# Fitting a nanobody to a bacterial MmcQ/YjbR family protein

A phenylalanine on a target loop sits at the centre of this site, touched by all three of the starting nanobody's binding loops (CDRs). The target is a bacterial MmcQ/YjbR family DNA-binding protein, and the binder is a 119-residue VHH. Everything said here about structure and binding comes from computational prediction, with nothing measured.

Target sequence: MDLETIRDFALSFKESSEGFPFDSDTLVFKVAGKMFLLVSLEYNPIKMSLKHLPEKGLDYREQYSSVEGAYHMNKTHWSSVVLDGSIDWETLRSWIQDSHDLVVSSLPKYKQKELRGDA

Starting nanobody: EVQLVESGGGLVQPGGSLRLSCAASGFTINSIVMSWVRQAPGKGLEWVSYILVRFGLTNYADSVKGRFTISRDNSKNTLYLQMNSLRAEDTASYYCARGYPESRSPYVWGQGTLVTVSS

Predicted complex (target, then binder):
Amino acid sequence: MDLETIRDFALSFKESSEGFPFDSDTLVFKVAGKMFLLVSLEYNPIKMSLKHLPEKGLDYREQYSSVEGAYHMNKTHWSSVVLDGSIDWETLRSWIQDSHDLVVSSLPKYKQKELRGDA
Amino acid sequence: EVQLVESGGGLVQPGGSLRLSCAASGFTINSIVMSWVRQAPGKGLEWVSYILVRFGLTNYADSVKGRFTISRDNSKNTLYLQMNSLRAEDTASYYCARGYPESRSPYVWGQGTLVTVSS
């Protein structure tokens, strides 16, 4: 698994950014100032945390042993994924997309239209 | 003992170039976020650039994008900042740091090296 691939995809979203708002070991991606993906760089393999609907999180954790509830986040809506190669990139990419879209859906309607290219 | 020693500062004319070095001892930079920050006379600290050393991934403040390049040589445990097209506003003491300045992680930084851009 390649951090550059994850980073490039996360930054491809309109108004996305990266930073270290908590510590120097956690790379955080935001859209319009709200977090949608966190990457814990101190682990090998690295872990990433992403947002999901509650039922999706239960499904991910049931289906994949590499997925668990996020420790310092709301476990109902956030899960951590160990990037050990057990989950393919297309699946991970779709989960990142869903996390981004879920976060965007919580923004004011005018901002949602702007970010989706409808503006 | 963890130490960072900056060098390469000096007096340079506008449009000129300098290369700063940061020699690290007491730790290996390979698995760390390393940064350059600067402080102009009488001003606060300004983040300049960071590198995710393990991954070779970089980022820059808008004020220096396209002019400054952060790099490292893991075999020498050394961080670099190539500064091109220097401007008077780049005049500052430059510090290398272990970590990212606005995170909550402990930081180690050196004594700095002065860059003066003046005709």

Numbering is sequential along each chain and follows no antibody scheme. The central target residue is Phe20, which meets the binder's Val33, Tyr50, Leu52 and Tyr100. CDR2 also reaches the target helix carrying Leu3, Glu4 and Arg7, while CDR3 follows the target loop from Phe20 to Ser24.

## CDR2 and its neighbours

Trial 1 gives the binder Phe55→Leu, Ser105→Thr and Tyr107→His, and it is expected to bind far worse than the start. Phe55 rests against the target's Leu3 and Leu41, whereas the other two positions make little or no contact. The variant has no reliable placement. Losing the ring is a reasonable suspect, though that swap is not isolated.

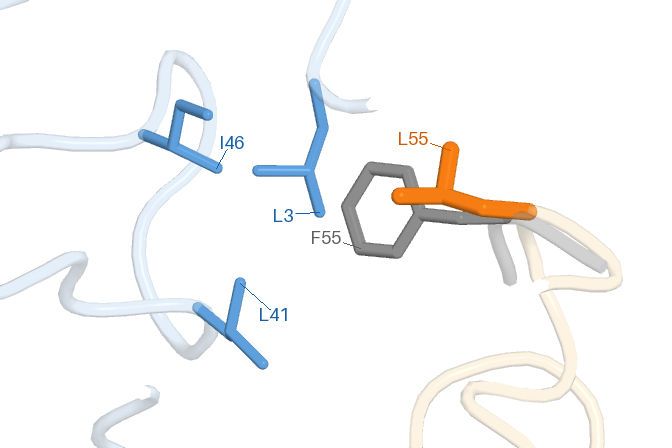
Phe55→Leu overlaid on the earlier pose, with the old side chain gray, the new one orange, and target Leu3, Leu41 and Ile46 blue. These views use one predicted model apiece and draw its polar contacts as dashes; the text counts only contacts that most of the models share.

Trial 2 combines Tyr50→Asp, Asn59→Asp and Gly99→Lys, and predicted affinity is severely compromised. Tyr50 and Asn59 originally hydrogen-bond to the target's Glu18, and Gly99 grazes its Ser24. No dependable complex emerges, plausibly because the new carboxylates would face an acidic partner.

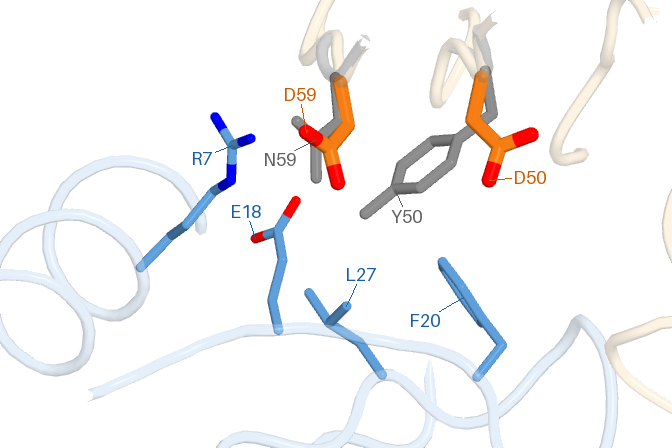
Tyr50→Asp and Asn59→Asp overlaid on the earlier pose, near target Glu18 and Phe20.

For trial 3, with Tyr50→His, Leu57→Lys and Asn59→Lys, the modelled interface binds far worse. Lysine at 59 might seem a good match for the target's Glu18, but the model cannot settle on an arrangement. Leu57 normally lies against the target's Leu3, Glu4 and Arg7, so a charge there may spoil the packing, and histidine may not reproduce Tyr50's contacts.

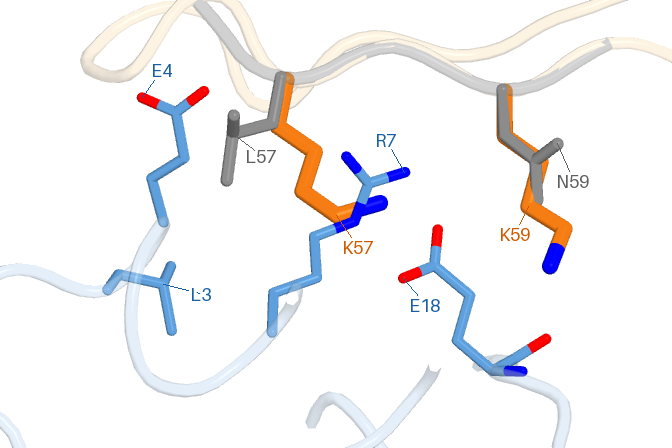
Leu57→Lys and Asn59→Lys overlaid on the earlier pose, with target Leu3, Glu4, Arg7 and Glu18.

Trial 4 makes Tyr50→Asn, Leu52→Met and Arg104→Phe, and in silico affinity declines sharply from the start. Tyr50 and Leu52 both help cover the target's Phe20, while Arg104 hydrogen-bonds to the backbone of its Phe22. The new contacts are uncertain, but asparagine offers less covering surface and a phenylalanine side chain cannot supply that bond.

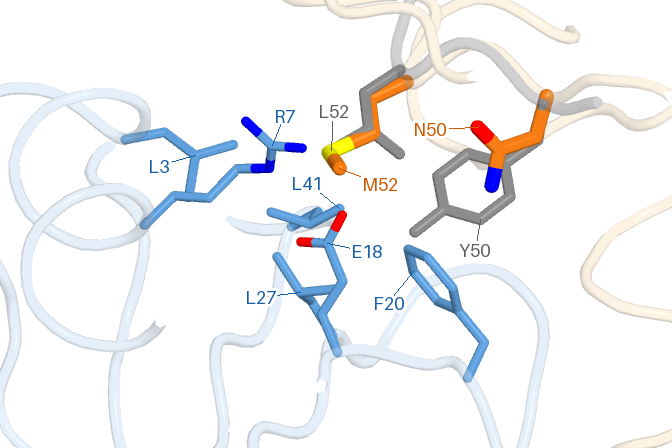
Leu52→Met and Tyr50→Asn beside target Glu18, Phe20 and Leu41.

In trial 5, the Leu52→Trp, Arg54→Asn and Leu57→Ile variant behaves as a much poorer binder in the model, with no convincing docking. Leu52 fits against the target's Phe20 and Leu41, where tryptophan may be too bulky. Arg54 hydrogen-bonds to the target's Asn44 and Tyr43 backbone, which the shorter asparagine may not reach.

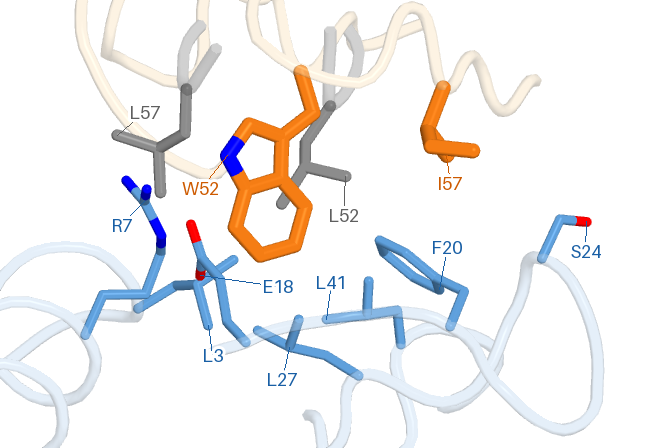
Leu52→Trp and Leu57→Ile with target Leu3, Arg7, Phe20 and Leu41.

Trial 6 pairs Phe55→Leu with Leu57→Ile, which is predicted to make a far looser binder. Both original residues lean on the target's Leu3, and the variant cannot be placed with confidence. Since both replacements are hydrophobic, this patch seems to care about shape as well.

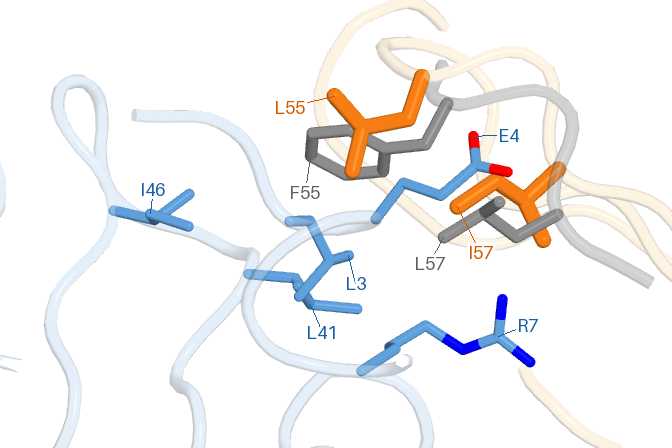
Leu57→Ile and Phe55→Leu with target Leu3, Glu4, Arg7 and Leu41.

Given Leu52→Ile alone in trial 7, the nanobody is predicted to bind better than the start. Isoleucine keeps the contacts with the target's Phe20 and Leu41, while the binder's Phe55 loses its contact with Leu41. Branching closer to the backbone may improve the fit, although the contacts themselves do not explain the gain. This becomes the best design so far.

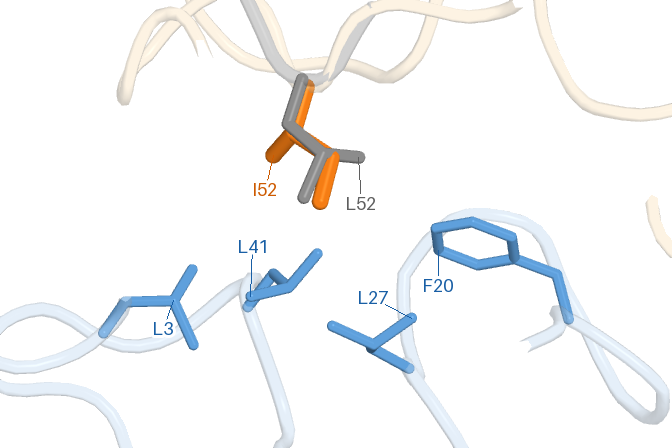
Leu52→Ile among target Leu3, Phe20, Leu27 and Leu41.

Trial 8 adds Tyr50→His, Arg54→Glu and Gly99→His to that design, and expected affinity is heavily compromised. Before the swaps, Arg54 hydrogen-bonds to the target's Asn44 and the backbone of Leu41 and Tyr43. Afterwards there is no trustworthy complex. Glutamate cannot donate bonds to backbone carbonyls, but either histidine could also be responsible.

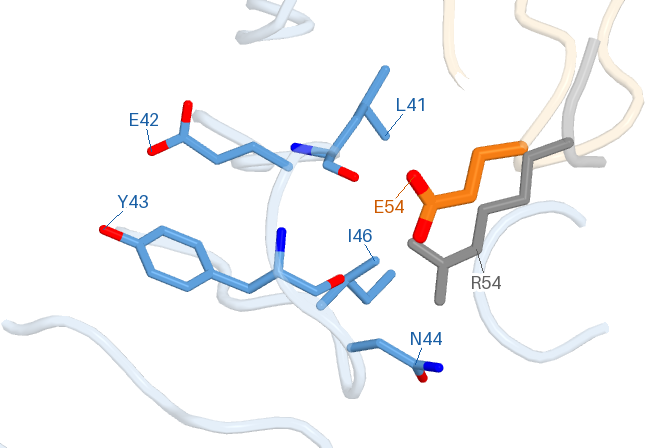
Arg54→Glu overlaid on the earlier pose, near target Leu41, Tyr43 and Asn44.

## Around the Phe20–Ser24 loop

With Tyr100→Gln and Ser103→Asn in trial 9, the interface is predicted to bind better than the Ile52 design. Gln100 retains tyrosine's contact with the target's Phe20 and its backbone hydrogen bond to Ser24. Where Ser103 just rests on the target's Asp23, Asn103 touches Phe22 too and hydrogen-bonds to the Asp23 backbone and to Ser24. The binder's Glu102 also gains packing and a hydrogen bond at Phe20. This broader hold on the loop may explain the gain, and both swaps carry forward.

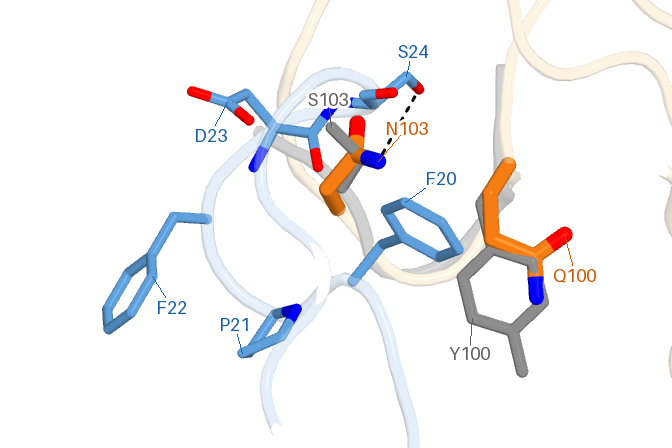
Ser103→Asn and Tyr100→Gln along the target loop from Phe20 to Ser24.

Trial 10 makes only Tyr107→Phe, and computed affinity declines relative to the best design so far. Neither residue touches the target consistently, so the contacts do not explain why removing the hydroxyl matters. Tyr107 stays.

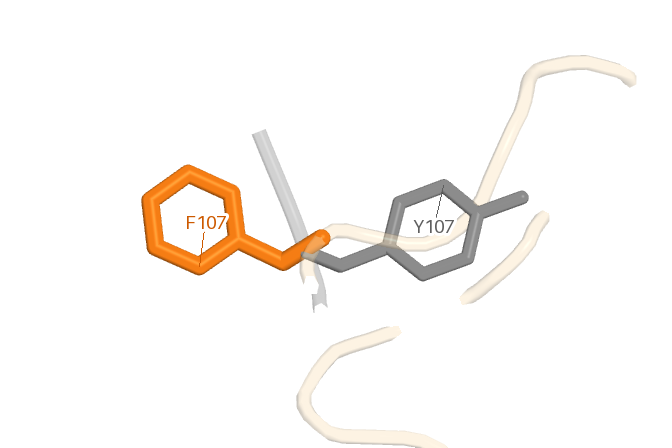
Tyr107→Phe, with no target residue near enough to be drawn.

Trial 11's variant, Val33→Tyr, Tyr50→Asn and Thr58→Asn, is modelled as a much weaker binder with no clear position on the target. Val33 and Tyr50 both touch the target's Phe20, so enlarging one and shrinking the other may distort its seat. Thr58 bonds to the target's Arg7 through its own backbone, which asparagine could in principle still do.

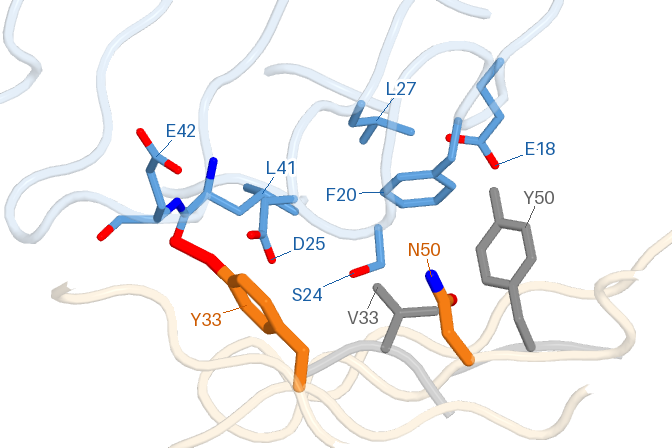
Val33→Tyr and Tyr50→Asn near target Glu18, Phe20 and Ser24.

In trial 12, Ile32→His, Asn103→Ser and Tyr107→Phe are expected to make a tighter binder than the best design so far. Ser103 gives up the target's Phe22 and Ser24, keeps its hold on Asp23, and adds a hydrogen bond to the Phe20 backbone. Positions 32 and 107 have no lasting contact before or after, so the source of the gain is unclear. All three swaps are kept, including one that was unfavorable alone.

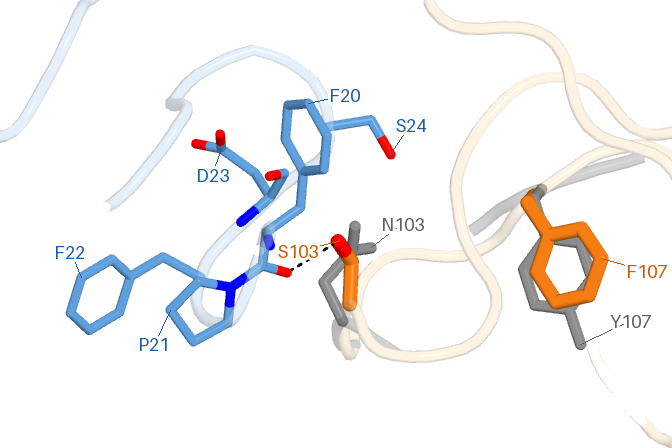
Asn103→Ser and Tyr107→Phe, with target Phe20, Phe22, Asp23 and Ser24.

## The Leu3 and Ile46 patch

If the updated binder receives Phe55→Ile and Gly99→Arg, as in trial 13, it is predicted to bind far worse. Phe55 now sits against the target's Leu3 and Ile46, and the variant finds no reliable fit. Isoleucine may be a poor substitute for a flat ring, or arginine may crowd the space where glycine brushes the target's Ser24.

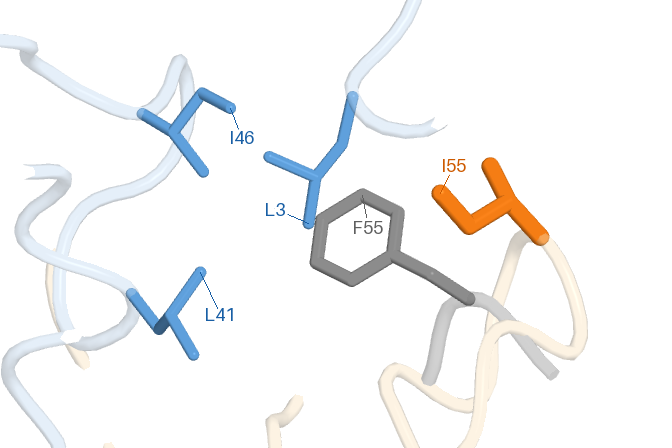
Phe55→Ile beside target Leu3, Leu41 and Ile46.

For trial 14, Tyr50→Thr with Phe55→Tyr, predicted affinity is badly compromised and the binding geometry is unresolved. Threonine probably cannot span the target's Glu18 and Phe20 as Tyr50 does. Tyr55 keeps the ring but brings a hydroxyl toward nonpolar side chains, so either swap could be costly.

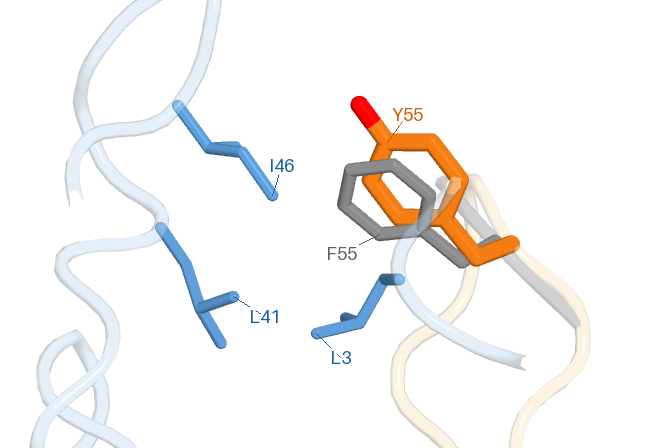
Phe55→Tyr overlaid on the earlier pose, with target Leu3, Leu41 and Ile46.

## CDR3 and the surroundings of Phe20

Trial 15 introduces Pro101→Leu, Arg104→Lys and Ser105→Trp, and the modelled interface binds better than the trial 12 design. Leu101 reaches the target's Asp23, where proline had no steady contact, and the binder's Glu102 gains a backbone-to-backbone hydrogen bond with Phe20. Meanwhile Ser103 loses its contacts, and positions 104 and 105 go from grazing the loop to no consistent contact. Removing proline may free the backbone to lie along the target, though no variant tests that separately. All three swaps carry forward.

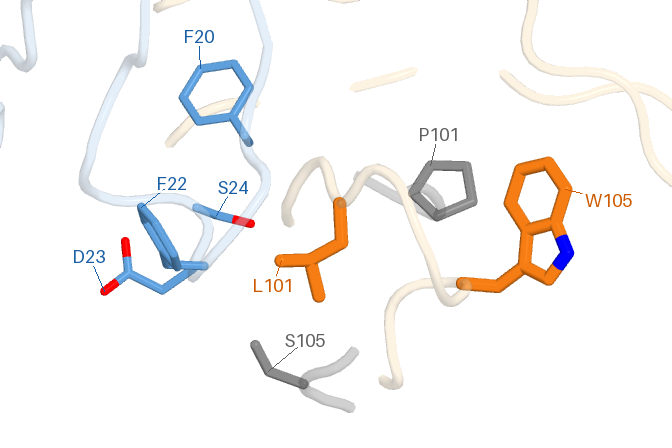
Pro101→Leu and Ser105→Trp, with the old binder overlaid on the new pose, near target Phe20, Phe22 and Asp23.

Trial 16 makes Ile52→Leu and Gln100→Gly, and in silico affinity falls far below the best design so far. Leu52 still meets the target's Phe20 and Leu41, and the binder's Phe55 regains Leu41. Gly100, however, only skims Phe20 and loses the bond to Ser24. The binder's Leu101 also leaves Asp23, and Glu102 loses its hydrogen bonds to Phe20. This suggests that glycine loosens CDR3, although undoing the favorable Ile52 swap may contribute.

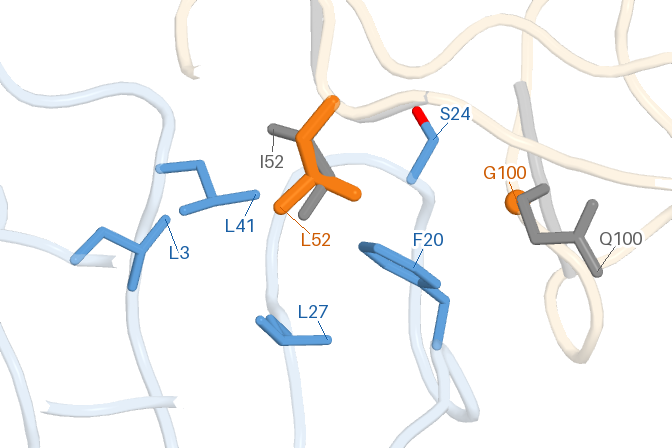
Ile52→Leu and Gln100→Gly with target Phe20, Ser24 and Leu41.

## The whole interface

The best design overall comes from trial 15 and is predicted to bind far better than the start, with a confidently modelled interface. It carries Ile32→His, Leu52→Ile, Tyr100→Gln, Pro101→Leu, Arg104→Lys, Ser105→Trp and Tyr107→Phe.

Final sequence: EVQLVESGGGLVQPGGSLRLSCAASGFTINSHVMSWVRQAPGKGLEWVSYIIVRFGLTNYADSVKGRFTISRDNSKNTLYLQMNSLRAEDTASYYCARGQLESKWPFVWGQGTLVTVSS

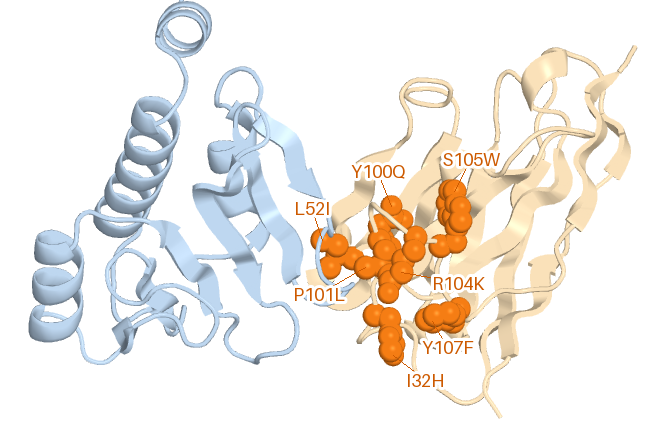
The final complex, with the target pale blue, the binder pale orange, and side chains that differ from the start as orange spheres.

The predictions favor surrounding the target's Phe20 with compact hydrophobic side chains at binder positions 33 and 52, a tyrosine at 50, and a substantial side chain such as glutamine at 100. Isoleucine at 52 is the only gain traced to a single swap. In CDR3, they favor Leu101 against the target's Asp23, and Glu102 bonding to the Phe20 backbone while forming a salt bridge with the target's Lys30.

In CDR2, the favored pattern has hydrogen-bond donors at 50 and 59 for the target's Glu18, and a long donor, Arg54, for its Leu41–Asn44 loop. Phe55 and Leu57 supply hydrophobic cover for the target's Leu3, and the Thr58 backbone holds its Arg7.

The predictions argue against replacing Tyr50, Phe55 or Leu57, placing acids at 54 or 59, adding bulk at 33, 52 or 99, and using glycine at 100. Each of these warnings comes from combined swaps, so the cost of any one change remains an inference.